Student: The target is a ThiamineS protein from Desulfovibrionales, and the site spans several strands and their adjoining loops. The binder is an antibody Fv.

Target: MDIEIKCFATLSRFTPEGGRMQLDGGTTVAGVMQALGIAADDVKIVFINGIHATPETVLQSGDRLGLFPAVGGG

Starting binder: VH: QITLKESGPTLVKPTQTLTLTCTFSGFSASSSNFMVSWIRQPPGKALEWLALINFRDQKLNNPSLKSRLTVTKDTSKNQVVLTMTNMDPVDTATYYCARGLFDGTFDYWGQGTLVTVSS VL: DIQMTQSPSSLSTSVGDRVTITCRASQGINILLAWYQQKPGKAPKLLIYEADILESGVASRFSGSGSGTDFTFTISSLQPEDVATYFCQQKTNNHTTFGQGTKLEIK

Folding the sequences together gives this model.
């Protein structure tokens, strides 16, 4: 399956070139984070298609995933 | 070119149900980037977000108005419809529809339609 | 529910002056803050998103800064066409909220 993804702020370096990923069916947000090398504790906010989601949420083809870091610096 | 336009009654009586239609062009209700919100602004007051609908027909309503709001879309007509029950004079406002972006901001807005609720 | 508090409520200043408007969130919103300009009788116009990124076609005299709970919007040199009301907006959960607005006038 194919998704759109954007990682924001301090996570922006993890955004894939072209902003898309190919995934196996049944992949969760946590699975995407692992694939990109993003530590679970570094993500505070998850959006799928403009709606708040969790790391346990299963992605579907055509989804737009937004990952946002913890609040504040350091 | 992306446009949105609100249509519906400009005057309703208390207790009536308001139905507003947002007709949009330049983007598709079946596209993964589709997200449309309804937002209102009472005269001289702050904007208040009402509801959104995305391309998967997932919906959110403002919790303070939740039981009064229904939002739907008609992909074939490029329309989003807001229904708001039990209108009251305090609901007098300009009602906007707007396209939402990836980060939840609104890049394109309709011109707005003033709805007055009075006897 | 995240409350957004803008300061000041209104501001009257001169052409060429630096204008600063602040927005405070009741809890942390990271960088998920936008600024809008609204002229009388018109829909809001997006100026700044992600706290500090200028929307395409927006004049460079506008800028934003901040993260977490405290955010600042700046006009470096006020122009006559900048008379408007300015709003901040957040969406970090399923409930979008706006600041109450700052009315900017030229004296």
């Amino acid at each position: 399956m194919d998704i759109e993804i954007k990682c924001f702020a301090t996570l922006s370096r993890f955004t894939p070139e072209g902003g898309r990923m190919q995934l196996d069916g049944g992949t969760t947000v946590a699975g995407v984070m692992q694939a990109l090398g993003i530590a679970a504790d570094d993500v505070k906010i998850v959006f799928i298609n403009g709606i708040h989601a969790t790391p346990e949420t299963v992605l579907q083809s055509g989804d737009r995933l937004g990952l946002f870091p913890a609040v504040g610096g350091g | 070119q992306i446009t949105l336009k609100e249509s519906g009654p400009t005057l309703v009586k208390p207790t009536q149900t308001l139905t507003l239609t947002c007709t949009f062009s330049g983007f598709s209700a079946s596209s993964s980037n589709f997200m449309v919100s309804w937002i209102r602004q009472p005269p001289g007051k702050a904007l208040e977000w009402l509801a959104l609908i995305n391309f998967r027909d997932q919906k959110l309503n403002n919790p303070s108005l939740k039981s009064r709001l229904t939002v739907t879309k008609d992909t074939s007509k490029n329309q989003v419809v807001l229904t708001m029950t039990n209108m009251d004079p305090v609901d007098t406002a300009t009602y906007y529809c707007a396209r939402g972006l990836f980060d939840g901001t609104f890049d394109y807005w309709g011109q707005g339609t003033l709805v007055t609720v009075s006897s | 529910d995240i409350q957004m508090t803008q300061s000041p409520s209104s501001l009257s200043t001169s052409v060429g002056d630096r204008v600063t408007i602040t927005c405070r969130a009741s809890q942390g919103i990271n960088i998920l803050l936008a600024w809008y300009q609204q002229k009388p009788g018109k829909a809001p116009k997006l100026l700044i998103y992600e706290a500090d990124i200028l929307e395409s076609g927006v004049a460079s005299r506008f800028s934003g800064s901040g993260s977490g709970t405290d955010f600042t919007f700046t006009i470096s040199s006020l122009q006559p066409e900048d008379v408007a009301t300015y709003f901040c907006q957040q969406k970090t959960n399923n409930h979008t909220t706006f600041g109450q607005g700052t009315k900017l006038e030229i004296k």

How should I read the comparisons?

Tutor: Nothing here is measured; all structures and effects on binding are a model's predictions. Each design modifies the reference, the best so far. H: and L: mark the binder's heavy and light chains, target residues have no prefix, and numbering is sequential along each chain.

Student: What is the verdict on H:M35→D with L:N93→G: tighter, looser or the same?

Tutor: About the same, by prediction, so neither is kept. In CDR-H1, aspartate trades methionine's packing against G50 for a salt bridge to R64, perhaps an even exchange. In CDR-L3, glycine grazes F47, as asparagine does, and also H52.

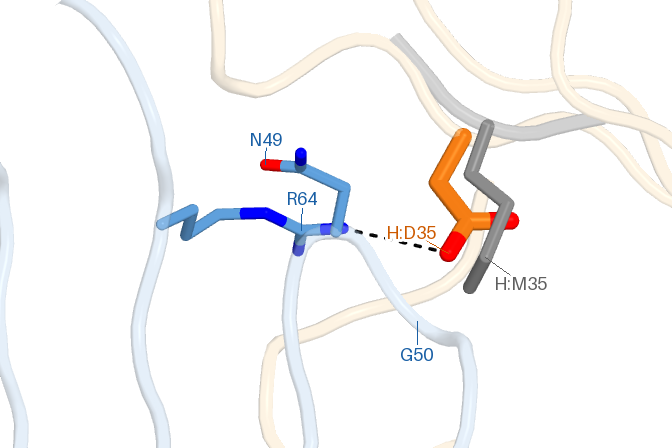
H:M35→D near N49, G50 and R64, with the old side chain gray, the new one orange and target residues blue. Here and below, any dashes link polar atoms that lie close in one sampled model; the text goes by what most predictions agree on, which may be fewer bonds.

Student: Would H:F102→W with L:K91→F give me a better binder?

Tutor: No, a predicted equivalent, so the reference stands. In CDR-H3, tryptophan keeps phenylalanine's contacts with E4, K6 and R64 and exchanges F8 for I5. In CDR-L3, lysine's hydrogen bond to the G50 backbone disappears, and its replacement finds no steady partner.

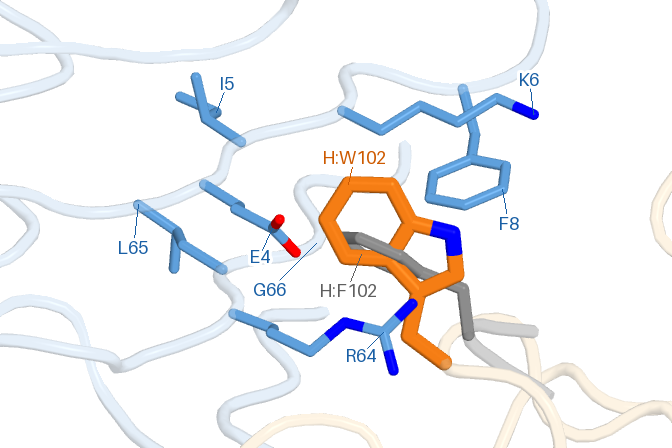
H:F102→W beside E4, I5, K6, F8 and R64.

Student: What does H:F102→W with L:I31→F do to binding?

Tutor: It strengthens predicted binding, and both are kept. Tryptophan now adds I5, L65 and G66 without losing F8. In CDR-L1, isoleucine meets only A9, whereas phenylalanine also reaches F68, P69, V71 and G72. Broader aromatic packing plausibly outweighs losses such as L:E50's salt bridge to K6, though neither substitution can be credited alone.

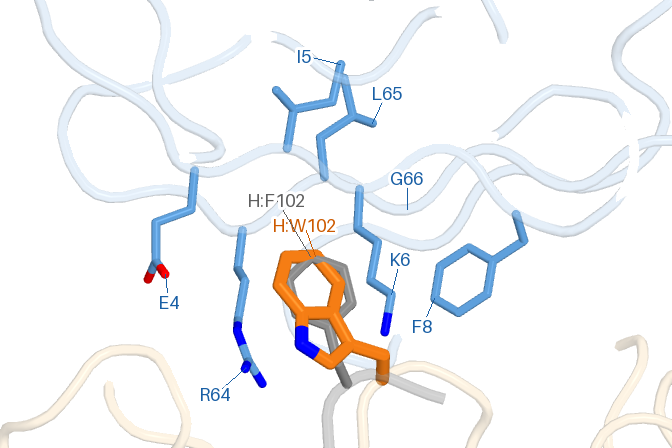
H:F102→W among I5, F8, R64, L65 and G66.

Student: Is H:F55→P with L:E50→D an improvement or a regression?

Tutor: A large predicted regression. In CDR-H2, phenylalanine rests against N49, which proline hardly reaches; proline may also distort the loop. In CDR-L2, either acid only skims F8.

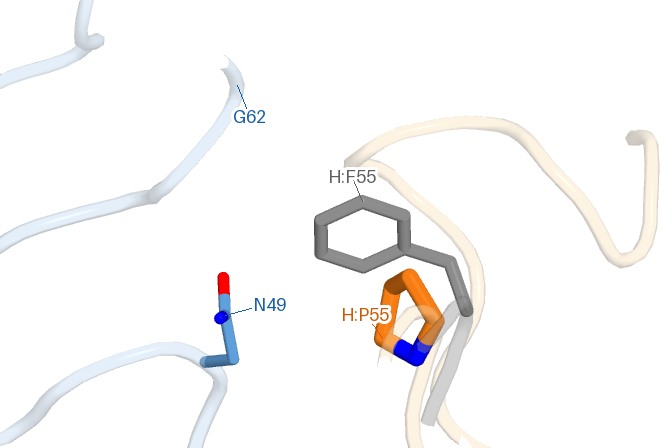
H:F55→P near N49 and G62.

Student: Should I expect H:L101→R to leave binding intact or change it?

Tutor: Expect it intact, with the reference unchanged. Neither side chain at this CDR-H3 position makes steady contact with the target.

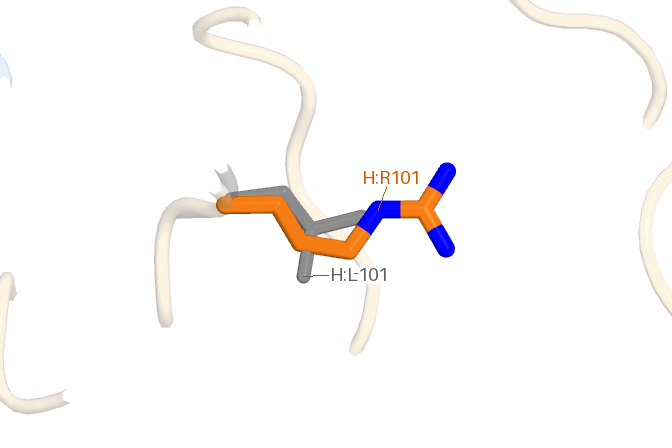
H:L101→R, with no target residue close enough to draw.

Student: Tighter, looser or the same for H:L101→R, H:D103→V and H:G104→Q together?

Tutor: Tighter in the model, and all three carry forward. Aspartate lies against F68, while valine engages both F47 and F68, an aromatic patch that probably suits a nonpolar neighbor. Arginine just brushes R64, and H:104 has no steady contact either way. Valine is the likeliest contributor, but this design doesn't isolate it.

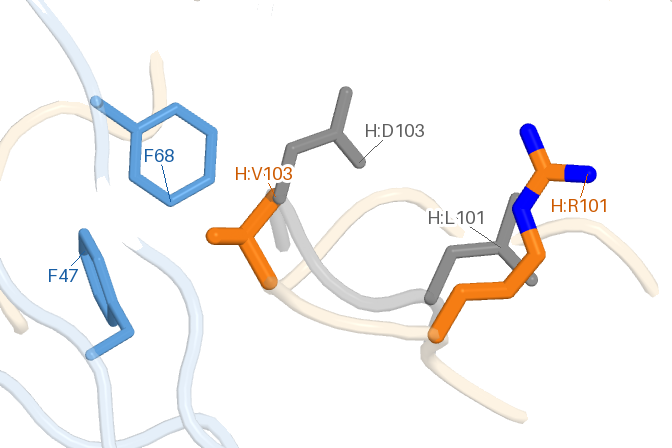
H:D103→V and H:L101→R, with F47 and F68.

Student: Would ordering H:W102→S with L:N30→I get me a better binder?

Tutor: No, a far worse one is predicted. Little serine gives up tryptophan's broad footprint on the strands and only grazes F8 and R64, the probable cause. In CDR-L1, isoleucine keeps A70 and trades asparagine's hydrogen bond to the P69 backbone for packing against I45.

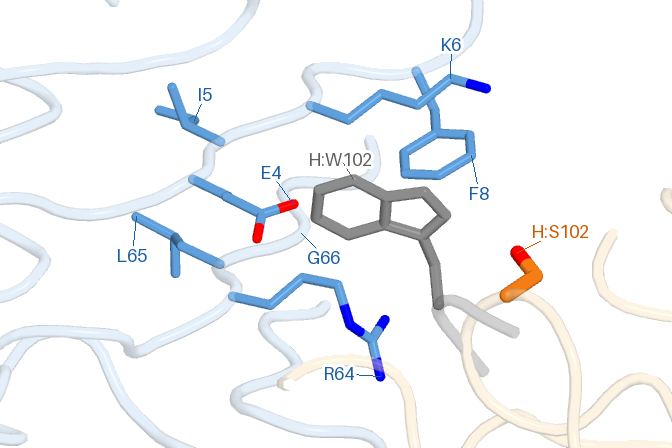
H:W102→S facing E4, K6, F8 and R64.

Student: How do H:R101→D, L:N30→D and L:F31→N affect binding?

Tutor: They sharply weaken modelled binding. The phenylalanine's spread over A9 and the stretch from F68 to G72 shrinks to glancing contact with A9 and F68. L:D30 loses the P69 hydrogen bond and A70 packing, and H:D101 loses arginine's faint touch on R64. Most of the damage seems to lie in CDR-L1.

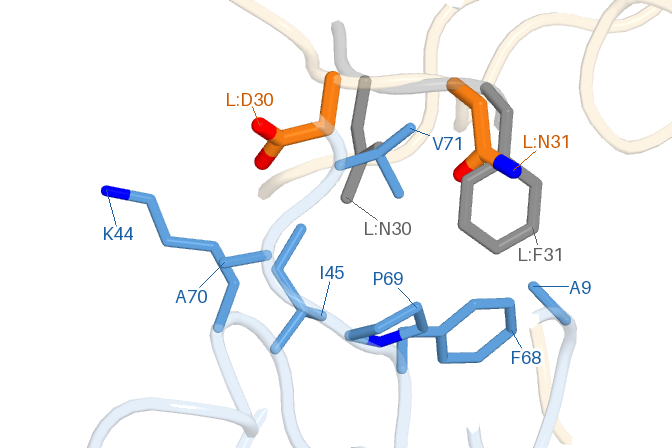
L:N30→D and L:F31→N near A9, I45, F68, P69 and A70.

Student: Is H:W102→H with L:N94→L a step forward or back?

Tutor: Far back, by prediction. In the reference, tryptophan covers the strands and L:N94 in CDR-L3 hydrogen-bonds to the H52 backbone. The variant cannot be placed reliably on the target, so there are no new contacts to explain the result.

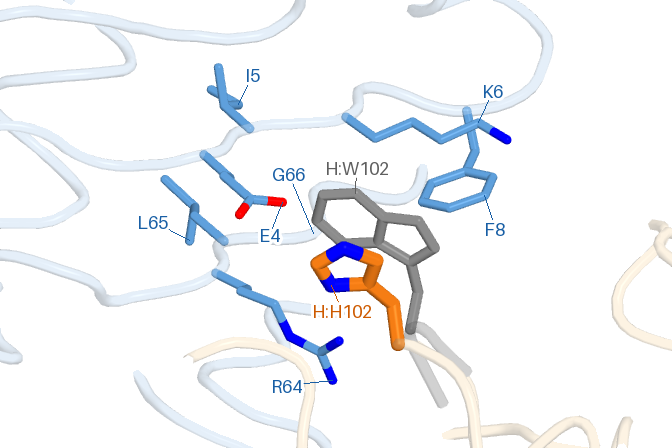
H:W102→H, with E4, K6, F8 and R64.

Student: Does L:N30→L leave binding as it is, or change it?

Tutor: It changes predicted binding for the better and joins the reference. Leucine gives up the P69 backbone hydrogen bond, keeps A70 and settles against I45, which L:L32 relinquishes. Nonpolar packing here appears worth more than that bond.

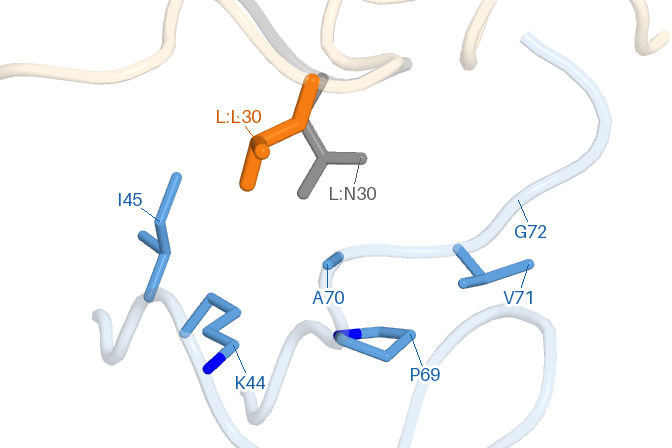
L:N30→L beside I45, P69 and A70.

Student: What's your verdict on H:S32→R, H:Q58→L and H:W102→I?

Tutor: Much looser, as computed. Isoleucine holds F8, R64 and L65 but loses E4, I5 and K6. In CDR-H1, arginine replaces serine's hydrogen bond to E4 with salt bridges to D2 and E4, yet approaches the like-charged R20. H:58 meets I51 either way. The new bridges apparently cannot offset the missing ring and possible repulsion.

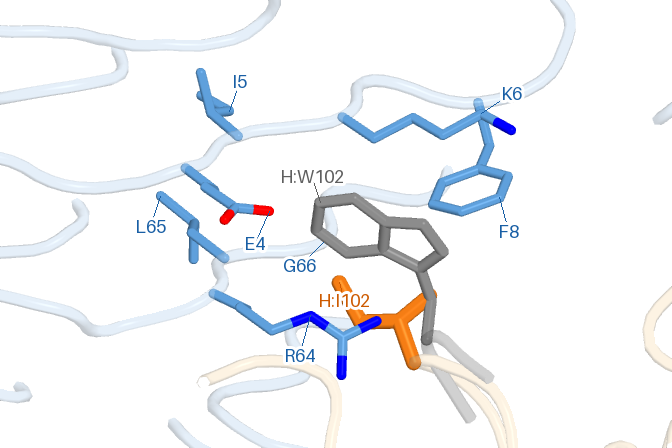
H:W102→I among E4, I5, K6, F8, R64 and L65.

Student: Would H:V103→D, L:L30→N and L:N93→G make a better binder?

Tutor: No, the model favors the reference. Aspartate loses F47 and only skims F8 and F68, while asparagine regains the P69 bond but abandons I45. Glycine again brushes F47 and H52. This fits the idea that both nonpolar patches prefer nonpolar partners.

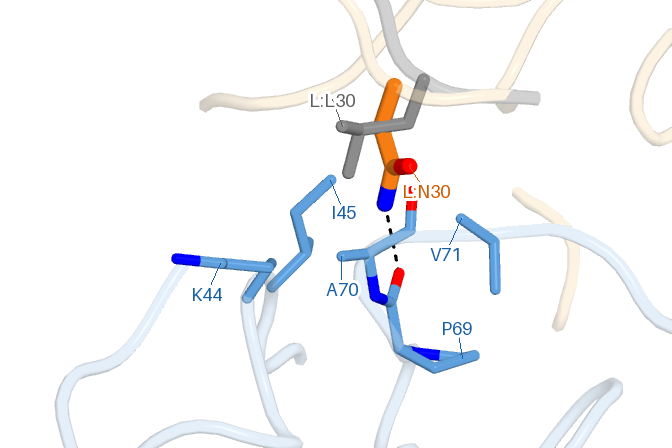
L:L30→N near I45, P69 and A70.

Student: What happens to binding with H:L60→V, H:V103→P and L:L30→I?

Tutor: It is predicted to weaken. The shorter valine in CDR-H2 nearly loses I51, proline exchanges F47 for F8, and neighboring H:W102 slips off E4 and I5. Isoleucine preserves the I45 and A70 contacts, so suspicion falls on the heavy chain.

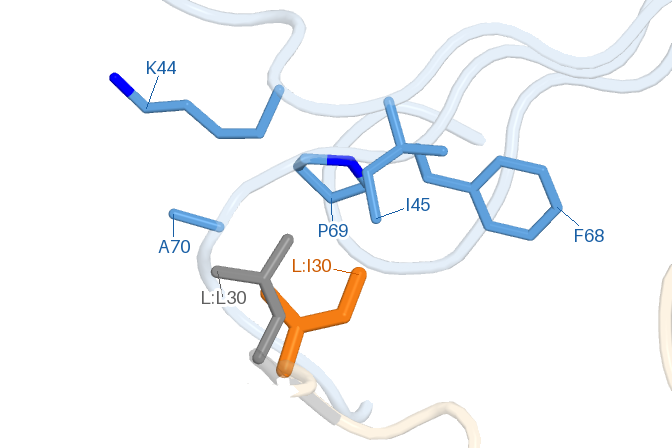
L:L30→I beside I45, F68 and A70.

Student: Is H:L52→M with L:D52→L an improvement or a regression?

Tutor: Neither; it is modelled on par and isn't adopted. Methionine in CDR-H2 lies against I51 just as leucine does. In CDR-L2, aspartate has no steady contact, and leucine scarcely reaches G73.

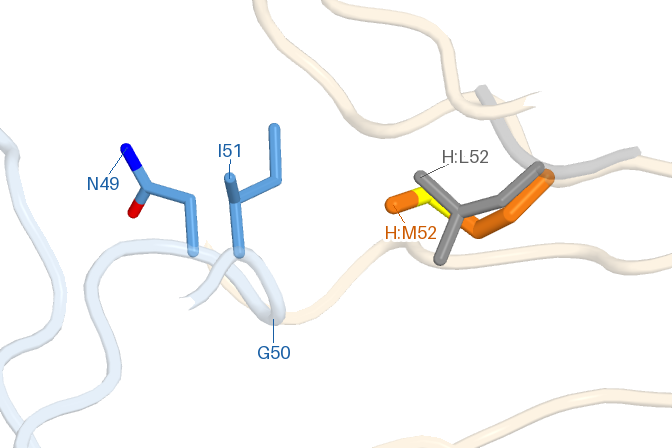
H:L52→M near N49, G50 and I51.

Student: Should I expect H:L52→Y to change binding?

Tutor: No, predicted binding holds steady, and leucine stays. Tyrosine retains I51 and adds G50 packing and a hydrogen bond to the N49 backbone, while H:M35 shifts from G50 to N49. The contacts don't explain why these additions bring no gain.

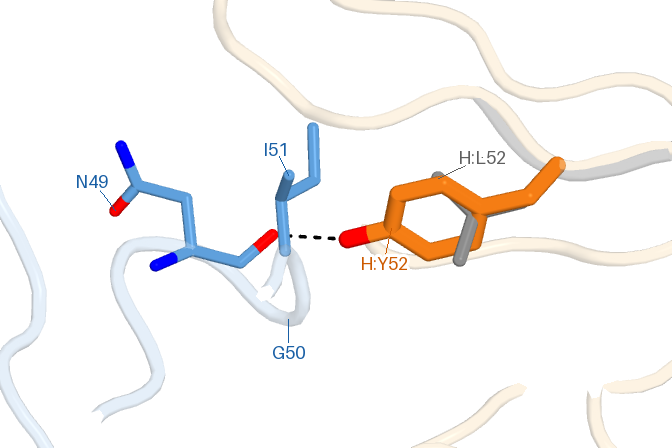
H:L52→Y beside N49, G50 and I51.

Student: And H:N33→D with L:L30→D: tighter, looser or the same?

Tutor: Looser, by prediction. H:33 in CDR-H1 rests against R64 either way, with no salt bridge forming. L:D30 leaves I45 and A70 to contact V71 and hydrogen-bond to its backbone, seemingly a poor replacement for leucine's packing.

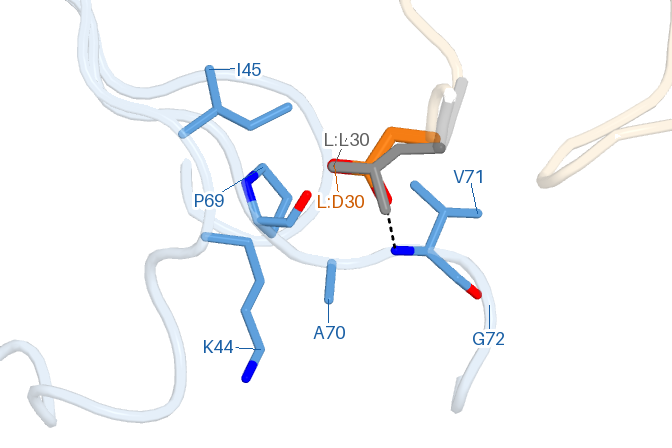
L:L30→D near I45, A70 and V71.

Student: Which design is best overall?

Tutor: The one carrying H:L101→R, H:F102→W, H:D103→V, H:G104→Q, L:N30→L and L:I31→F. It is predicted to bind far better than the start, with a confidently modelled interface.

Its sequence: VH: QITLKESGPTLVKPTQTLTLTCTFSGFSASSSNFMVSWIRQPPGKALEWLALINFRDQKLNNPSLKSRLTVTKDTSKNQVVLTMTNMDPVDTATYYCARGRWVQTFDYWGQGTLVTVSS VL: DIQMTQSPSSLSTSVGDRVTITCRASQGILFLLAWYQQKPGKAPKLLIYEADILESGVASRFSGSGSGTDFTFTISSLQPEDVATYFCQQKTNNHTTFGQGTKLEIK

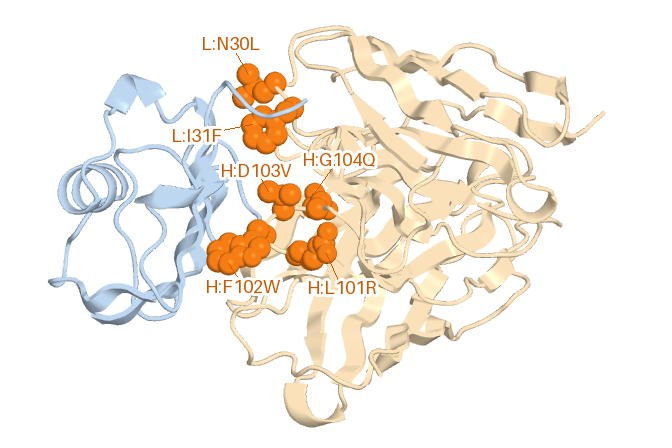
The final complex, with the target pale blue, the binder pale orange and side chains that differ from the start as orange spheres.

Student: So what does this target want from a binder?

Tutor: The predictions favor broad nonpolar packing from CDR-H3 and CDR-L1: tryptophan at H:102 across the strands around K6, F8 and R64, valine at H:103 against F47 and F68, phenylalanine at L:31 along A9 and the P69 loop, and leucine at L:30 against I45 and A70. Only that leucine's benefit is shown by a lone substitution. CDR-H2 supports this core, with H:F55 on N49, H:L60 on I51 and H:R56 bridging to D63, while H:52 tolerates other bulky side chains.

They disfavor designs that shrink the aromatics at H:102 or L:31, put aspartate or asparagine at L:30, return aspartate to H:103, or introduce proline at H:55 or H:103, though each warning comes from combined substitutions. An extra hydrogen bond or salt bridge is no guarantee of better predicted binding here, especially when it costs packing.